An exposed hydrophobic side chain with charged neighbours poses an awkward problem for a binder, which must cover the nonpolar surface without stripping water from polar groups that it cannot pair. The site studied here, on a DUF2829 domain-containing protein from Rhizobiaceae, mixed leucine, isoleucine and aromatic residues with acids, bases and glycine backbone. All structures and binding effects described below were computed rather than measured, and may be mistaken.

The target sequence was: MSAPIHCFEIPKDTWYATIAALRDDGWRLEKGGGLDHAWAVLERDGMRVEMEYDIWQEGEMVVAAADAAKLKACLPAAILVKLGLF

The starting minibinder, of 72 residues, was: PRYRRKYDYSLEEVIEIVTRYIENFNEDDDVDGFLEALEEFMEENEDEDAEELAELRKLRAKIRELIRAKYA

In silico complex, binder last:
Amino acid sequence: MSAPIHCFEIPKDTWYATIAALRDDGWRLEKGGGLDHAWAVLERDGMRVEMEYDIWQEGEMVVAAADAAKLKACLPAAILVKLGLF
Amino acid sequence: PRYRRKYDYSLEEVIEIVTRYIENFNEDDDVDGFLEALEEFMEENEDEDAEELAELRKLRAKIRELIRAKYA
């Protein structure tokens, strides 16, 4: 059993750039938010990426281990470096 | 939302939230939605400290300016 990918403390600009890169790669986006947070869910081919941004703790991204390789293939290398996922 | 939030915010905490939002503004932020949430908070707290509400009104004006710049 593999652990999910869980990125923490993602700066806001990187958080949004990740969402944009996935959307540009054809992922379906749902989003929302409030005063102190924003969230986004991206889905494609049964894969699911959960994105959350908290004004106090910064961004988070969660994806199941089964989807990790495909996610890494969908993201530009510059974003992978910023997420710590090389 | 899917996760628990911190406890109810004071006016002082919301002043800090809005200040951080302005300082870290990103072009992809939903500034219209943020303004709506801020206005709802201010309406729900209209009987609170007057000096802090006045500060929030100044910050709200800055948020409205960001909206204007976004659509310029």

At each step a script mutated the current lead, initially the starting design. Residues belong to the binder unless marked as the target's.

The first step combined the loop mutations R5Y and F25T. R5 had grazed target D36, and F25 target K12. With this pair, the predicted hold on the target loosened. Y5 lay against target L35 and T25 made no lasting contact, while the binder shifted and R20 left target I55 and W56, a loss that may have outweighed the gains.

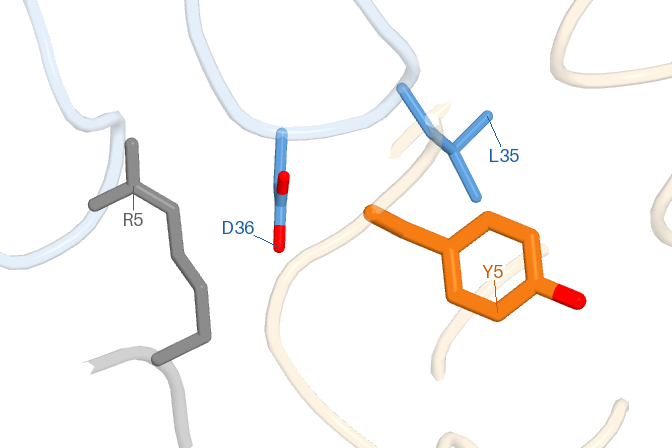
R5Y beside target L35 and D36, with the old binder laid onto the new pose, the old side chain gray, the new one orange and target residues blue. Throughout, dashed lines are the polar contacts of just the one model drawn; some don't hold up in repeat predictions, and the text doesn't count them.

Step two introduced R2L and R20V. Loop residue R2 had rested on target W39, near the like charge of target R48, and R20 in helix 1 on target I55 and W56. The computed effect on affinity was detrimental. Neither replacement kept a steady contact, suggesting that the shorter side chains lacked the necessary reach.

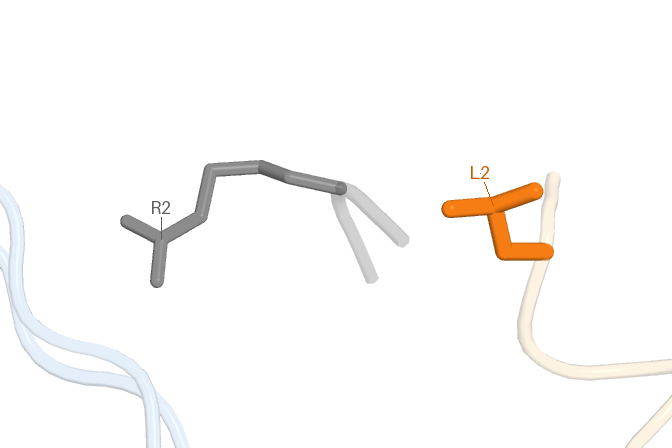
R2L, with the old binder laid onto the new pose and no target residue near enough to draw.

Step three replaced the same arginines through R2I and R20F. The mutant was predicted to be strongly affinity-reducing. I2 touched target W39 and E52, but F20 found no stable partner, and Y3 and N26 lost packing. Hydrophobicity alone apparently could not substitute for the arginine pair.

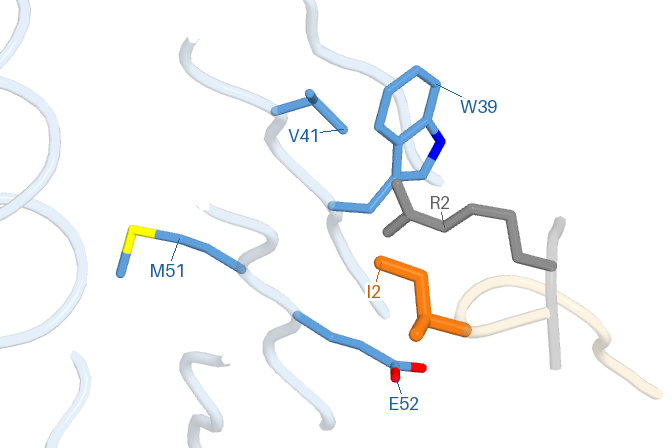
R2I with target W39, V41, M51 and E52.

Step four paired Y9F with L38Q. Loop residue Y9 had hydrogen-bonded to target D36 and W56, while L38 in helix 2 had brushed target L35. Modelled engagement fell far below that of the current lead, and no reliable pose emerged. Removing the tyrosine hydroxyl or placing an amide beside the target leucine could each have contributed.

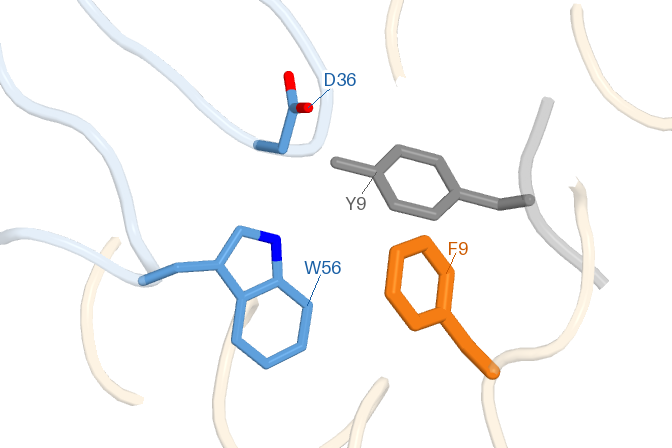
Y9F with target D36 and W56, the variant laid onto the earlier pose.

In step five, R5K altered the arginine bordering target D36, and F34R replaced a helix 2 ring lying on target L35. The predicted hold weakened greatly, and the binder could not be placed with confidence. A charge facing the leucine was a plausible cause, although R5K was not tested alone.

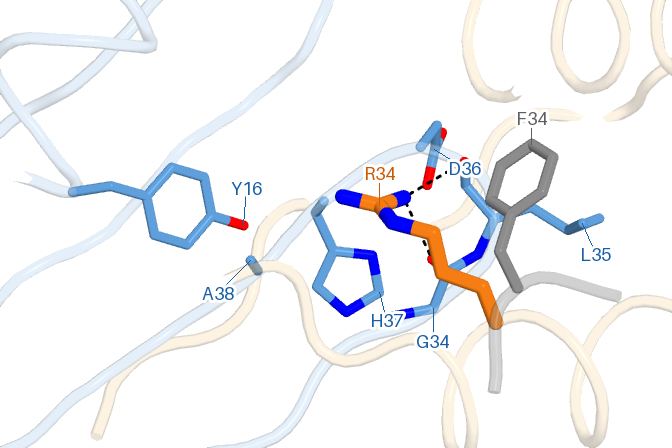
F34R with target Y16 and the stretch from G34 to A38.

Step six made Y3E and A37G. Loop residue Y3 had leaned on target E52, and A37 in helix 2 on target L35. The expected effect on affinity was unfavorable. E3 kept no steady contact and G37 scarcely reached the leucine, perhaps reflecting repulsion between glutamates and the loss of a helix-stabilizing methyl group.

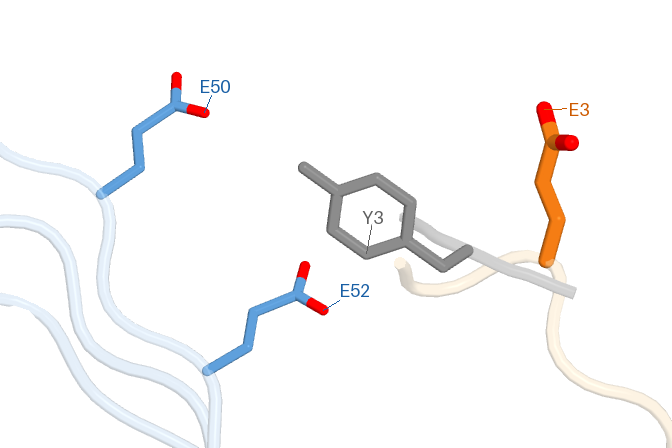
Y3E with target E50 and E52.

Step seven combined N26H with A37D. Loop residue N26 had touched target K12 and Y16 and hydrogen-bonded to target D13, while A37 had met target L35. The mutant was classed as affinity-enhancing in the prediction and became the current lead. H26 lay on target Y16, and D37 packed against target G34 and L35, hydrogen-bonding to the latter's backbone. D30 also bonded to the backbone of target G33. Pairing these backbone groups probably helped, though neither mutation could be credited alone.

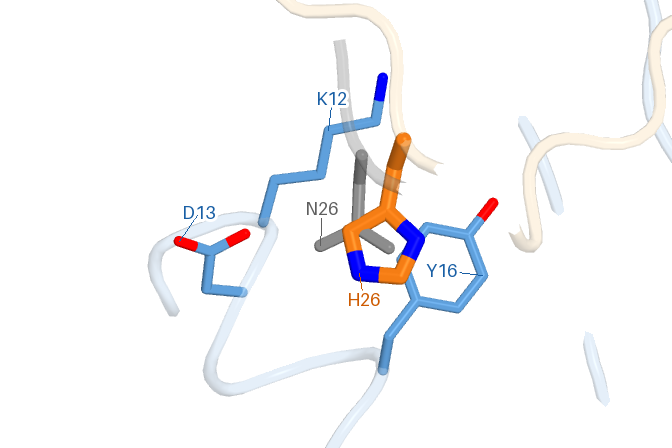
N26H with target K12, D13 and Y16.

Step eight applied R2Q and H26F to residues resting on target W39 and Y16, respectively. Predicted engagement was reduced relative to the current lead. F26 reached target D13 and Y16, but Q2 was disengaged, and in the shifted pose Y7 and N24 lost hydrogen bonds to target L35 and K12. These losses may explain the decline.

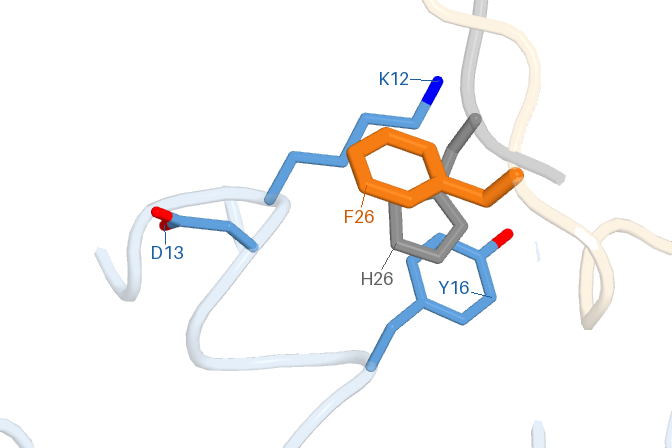
H26F with target K12, D13 and Y16.

Step nine introduced R5L and D29S. In the current lead, R5 formed a salt bridge with target D36, and loop residue D29 formed one with target K12 while hydrogen-bonding to target Y16. The modelled hold slackened. L5 only skimmed target D36 and D54, and S29 target Y16, so the cost plausibly lay in the lost charge pairing.

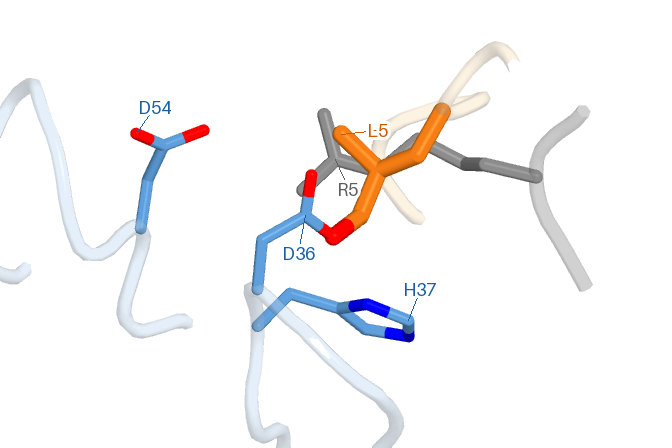
R5L with target D36, H37 and D54, the old binder laid onto the new pose.

Step ten tested R5Y and D37Q, replacing the partner of target D36 and the aspartate against target G34 and L35. Little effect on affinity was expected, and the current lead was retained. The pose shifted, with Y5 on target L35 and Q37 hydrogen-bonded to the backbone of target G33 and L35. A neutral amide thus seemed able to serve this backbone too, although opposing effects could have cancelled.

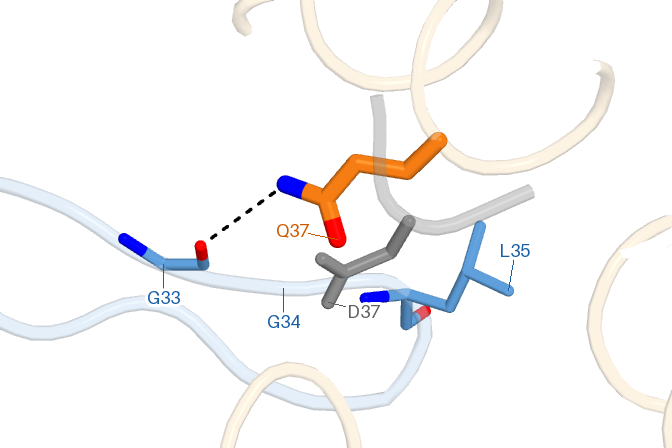
D37Q with target G33, G34 and L35.

Step eleven combined Y21F and F34A. Y21 in helix 1 had lacked a steady contact, whereas F34 had lain on target L35. This mutant was predicted to be affinity-enhancing and was carried forward. F21, A34 and V18 all met target L35, and R20 regained target I55, although Y7 and I17 lost contacts. Removing one ring and making another less polar may have given the leucine a better-fitting pocket between the helices.

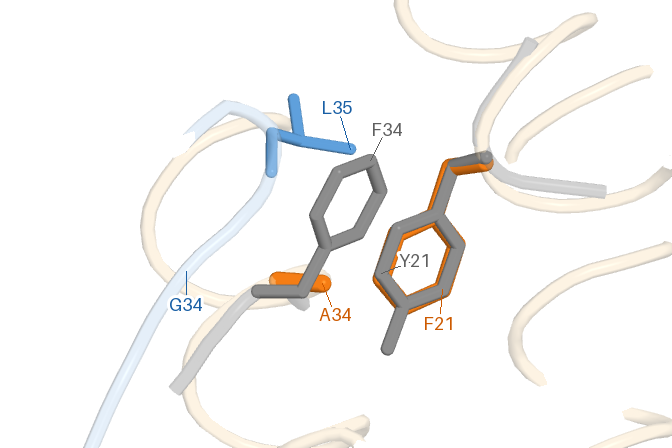
F34A and Y21F with target G34 and L35.

Step twelve made A34S and L38K, where A34 had packed against target L35 and L38 had lightly touched it. Computed engagement dropped far below that of the current lead, with no dependable pose. Both mutations added polarity around the leucine, which probably required nonpolar surroundings.

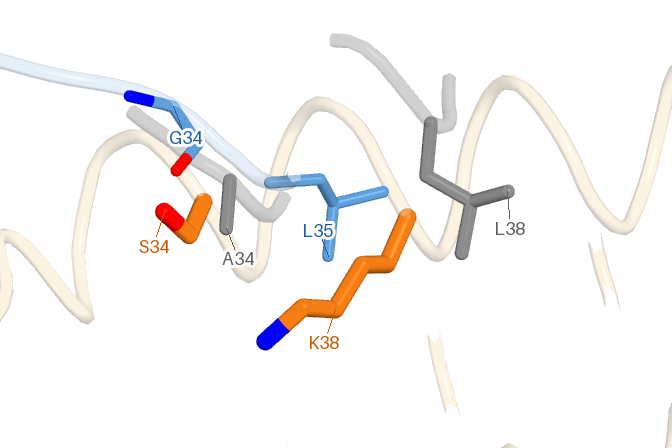
A34S and L38K with target G34 and L35.

Step thirteen introduced the loop mutations Y7N and D28M. Y7 had grazed target D36, and D28 had rested on target Y16. The predicted hold was essentially unchanged, and the pair was not kept. N7 had no steady partner, while M28 contacted target Y16 and K31, with a backbone hydrogen bond to the latter. H26 left target K12, so gains and losses may have balanced.

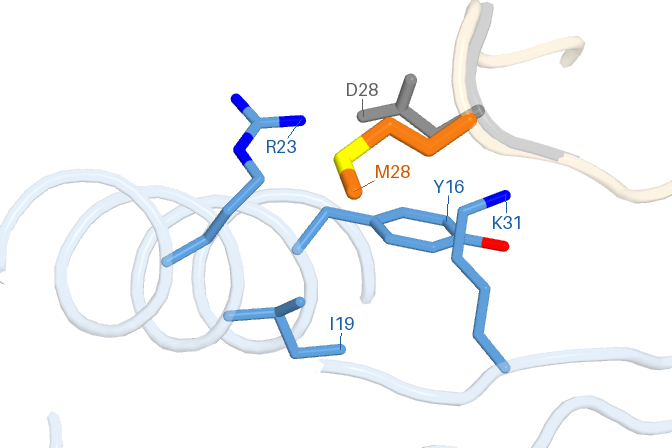
D28M with target Y16, I19, R23 and K31.

Step fourteen paired R5K with A34M. R5 by then had no lasting contact, and A34 adjoined target L35. The effect on computed affinity was detrimental. K5 remained free and M34 still touched the leucine, but V18 and F21 no longer did, suggesting that methionine crowded it away from helix 1.

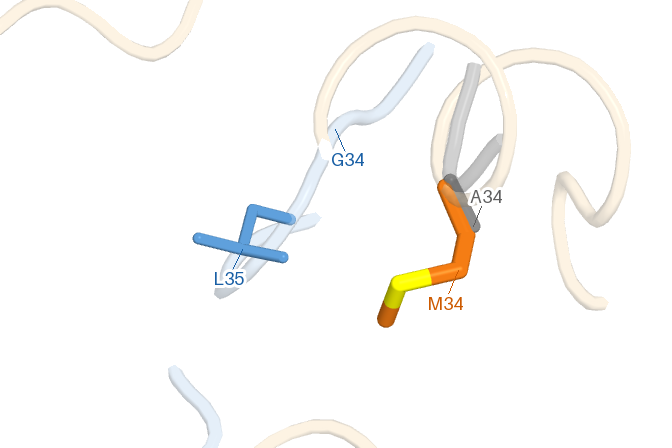
A34M with target G34 and L35.

Step fifteen combined K6L, at a loop position without steady contact, and V18A, at a helix 1 position touching target L35. The prediction classed the mutant as affinity-enhancing, and it became the current lead. L6 covered target L35 and D36, and A18 kept its contact with the leucine. R2 gained backbone hydrogen bonds to target H37 and W39, and R4 a salt bridge with target D36. Together the mutations may have let the N-terminal loop settle along the target.

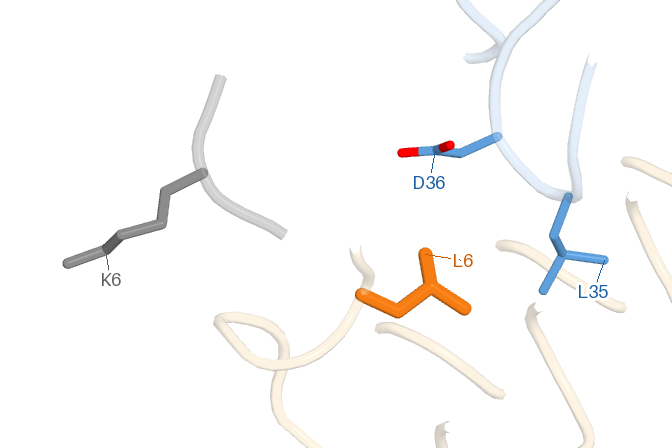
K6L with target L35 and D36, the old binder laid onto the new pose.

Step sixteen made N24Q and I63F. N24 in helix 1 had shared a backbone hydrogen bond with target K12, and I63 in helix 3 had just reached target L35. Predicted engagement was greatly reduced relative to the current lead. Q24 kept the bond and F63 pressed on the leucine, but R2 lost its salt bridge with target E30 and its backbone bonds to target H37 and W39. The added bulk may have displaced the N-terminal loop.

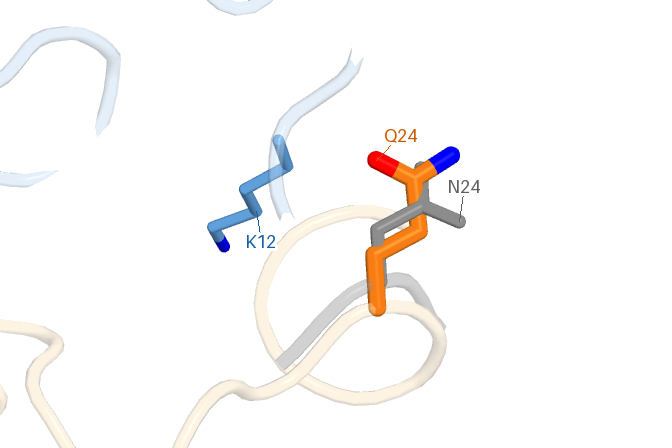
N24Q with target K12.

The best design was that of step fifteen, which carried K6L, V18A, Y21F, N26H, F34A and A37D. It had a confidently modelled interface and was predicted to bind far better than the starting design.

Its sequence was: PRYRRLYDYSLEEVIEIATRFIENFHEDDDVDGALEDLEEFMEENEDEDAEELAELRKLRAKIRELIRAKYA

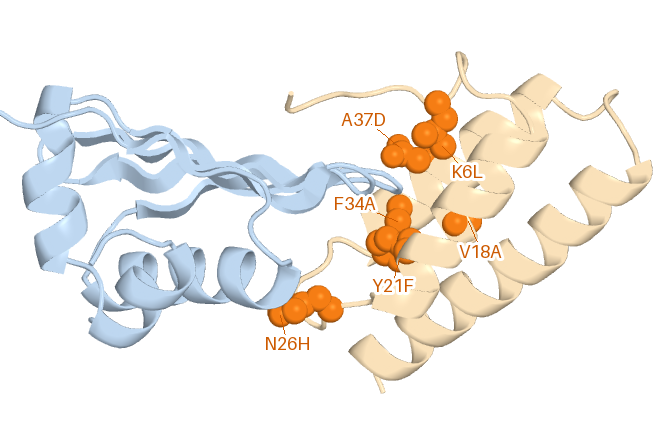
The final complex, with the target pale blue, the binder pale orange and side chains differing from the start as orange spheres.

The predictions favored a nonpolar enclosure for target L35, built from L6, I17, F21 and L38, with small alanines at 18 and 34. Around it they favored specific polar partners: aspartate or glutamine at 37, together with D30, for the backbone of target G33 to L35; D29 for target K12 and Y16; and R4 and Y9 for target D36. H26 also lay against target K12 and Y16, while long arginines at 2 and 20 reached target W39 and the target I55 and W56 patch. Because mutations came in pairs, individual contributions remained inferences. With that caveat, the predictions argued against polar or charged residues at 34 and 38, extra bulk around the enclosed leucine, and replacement of R2, Y9, R20 or D29.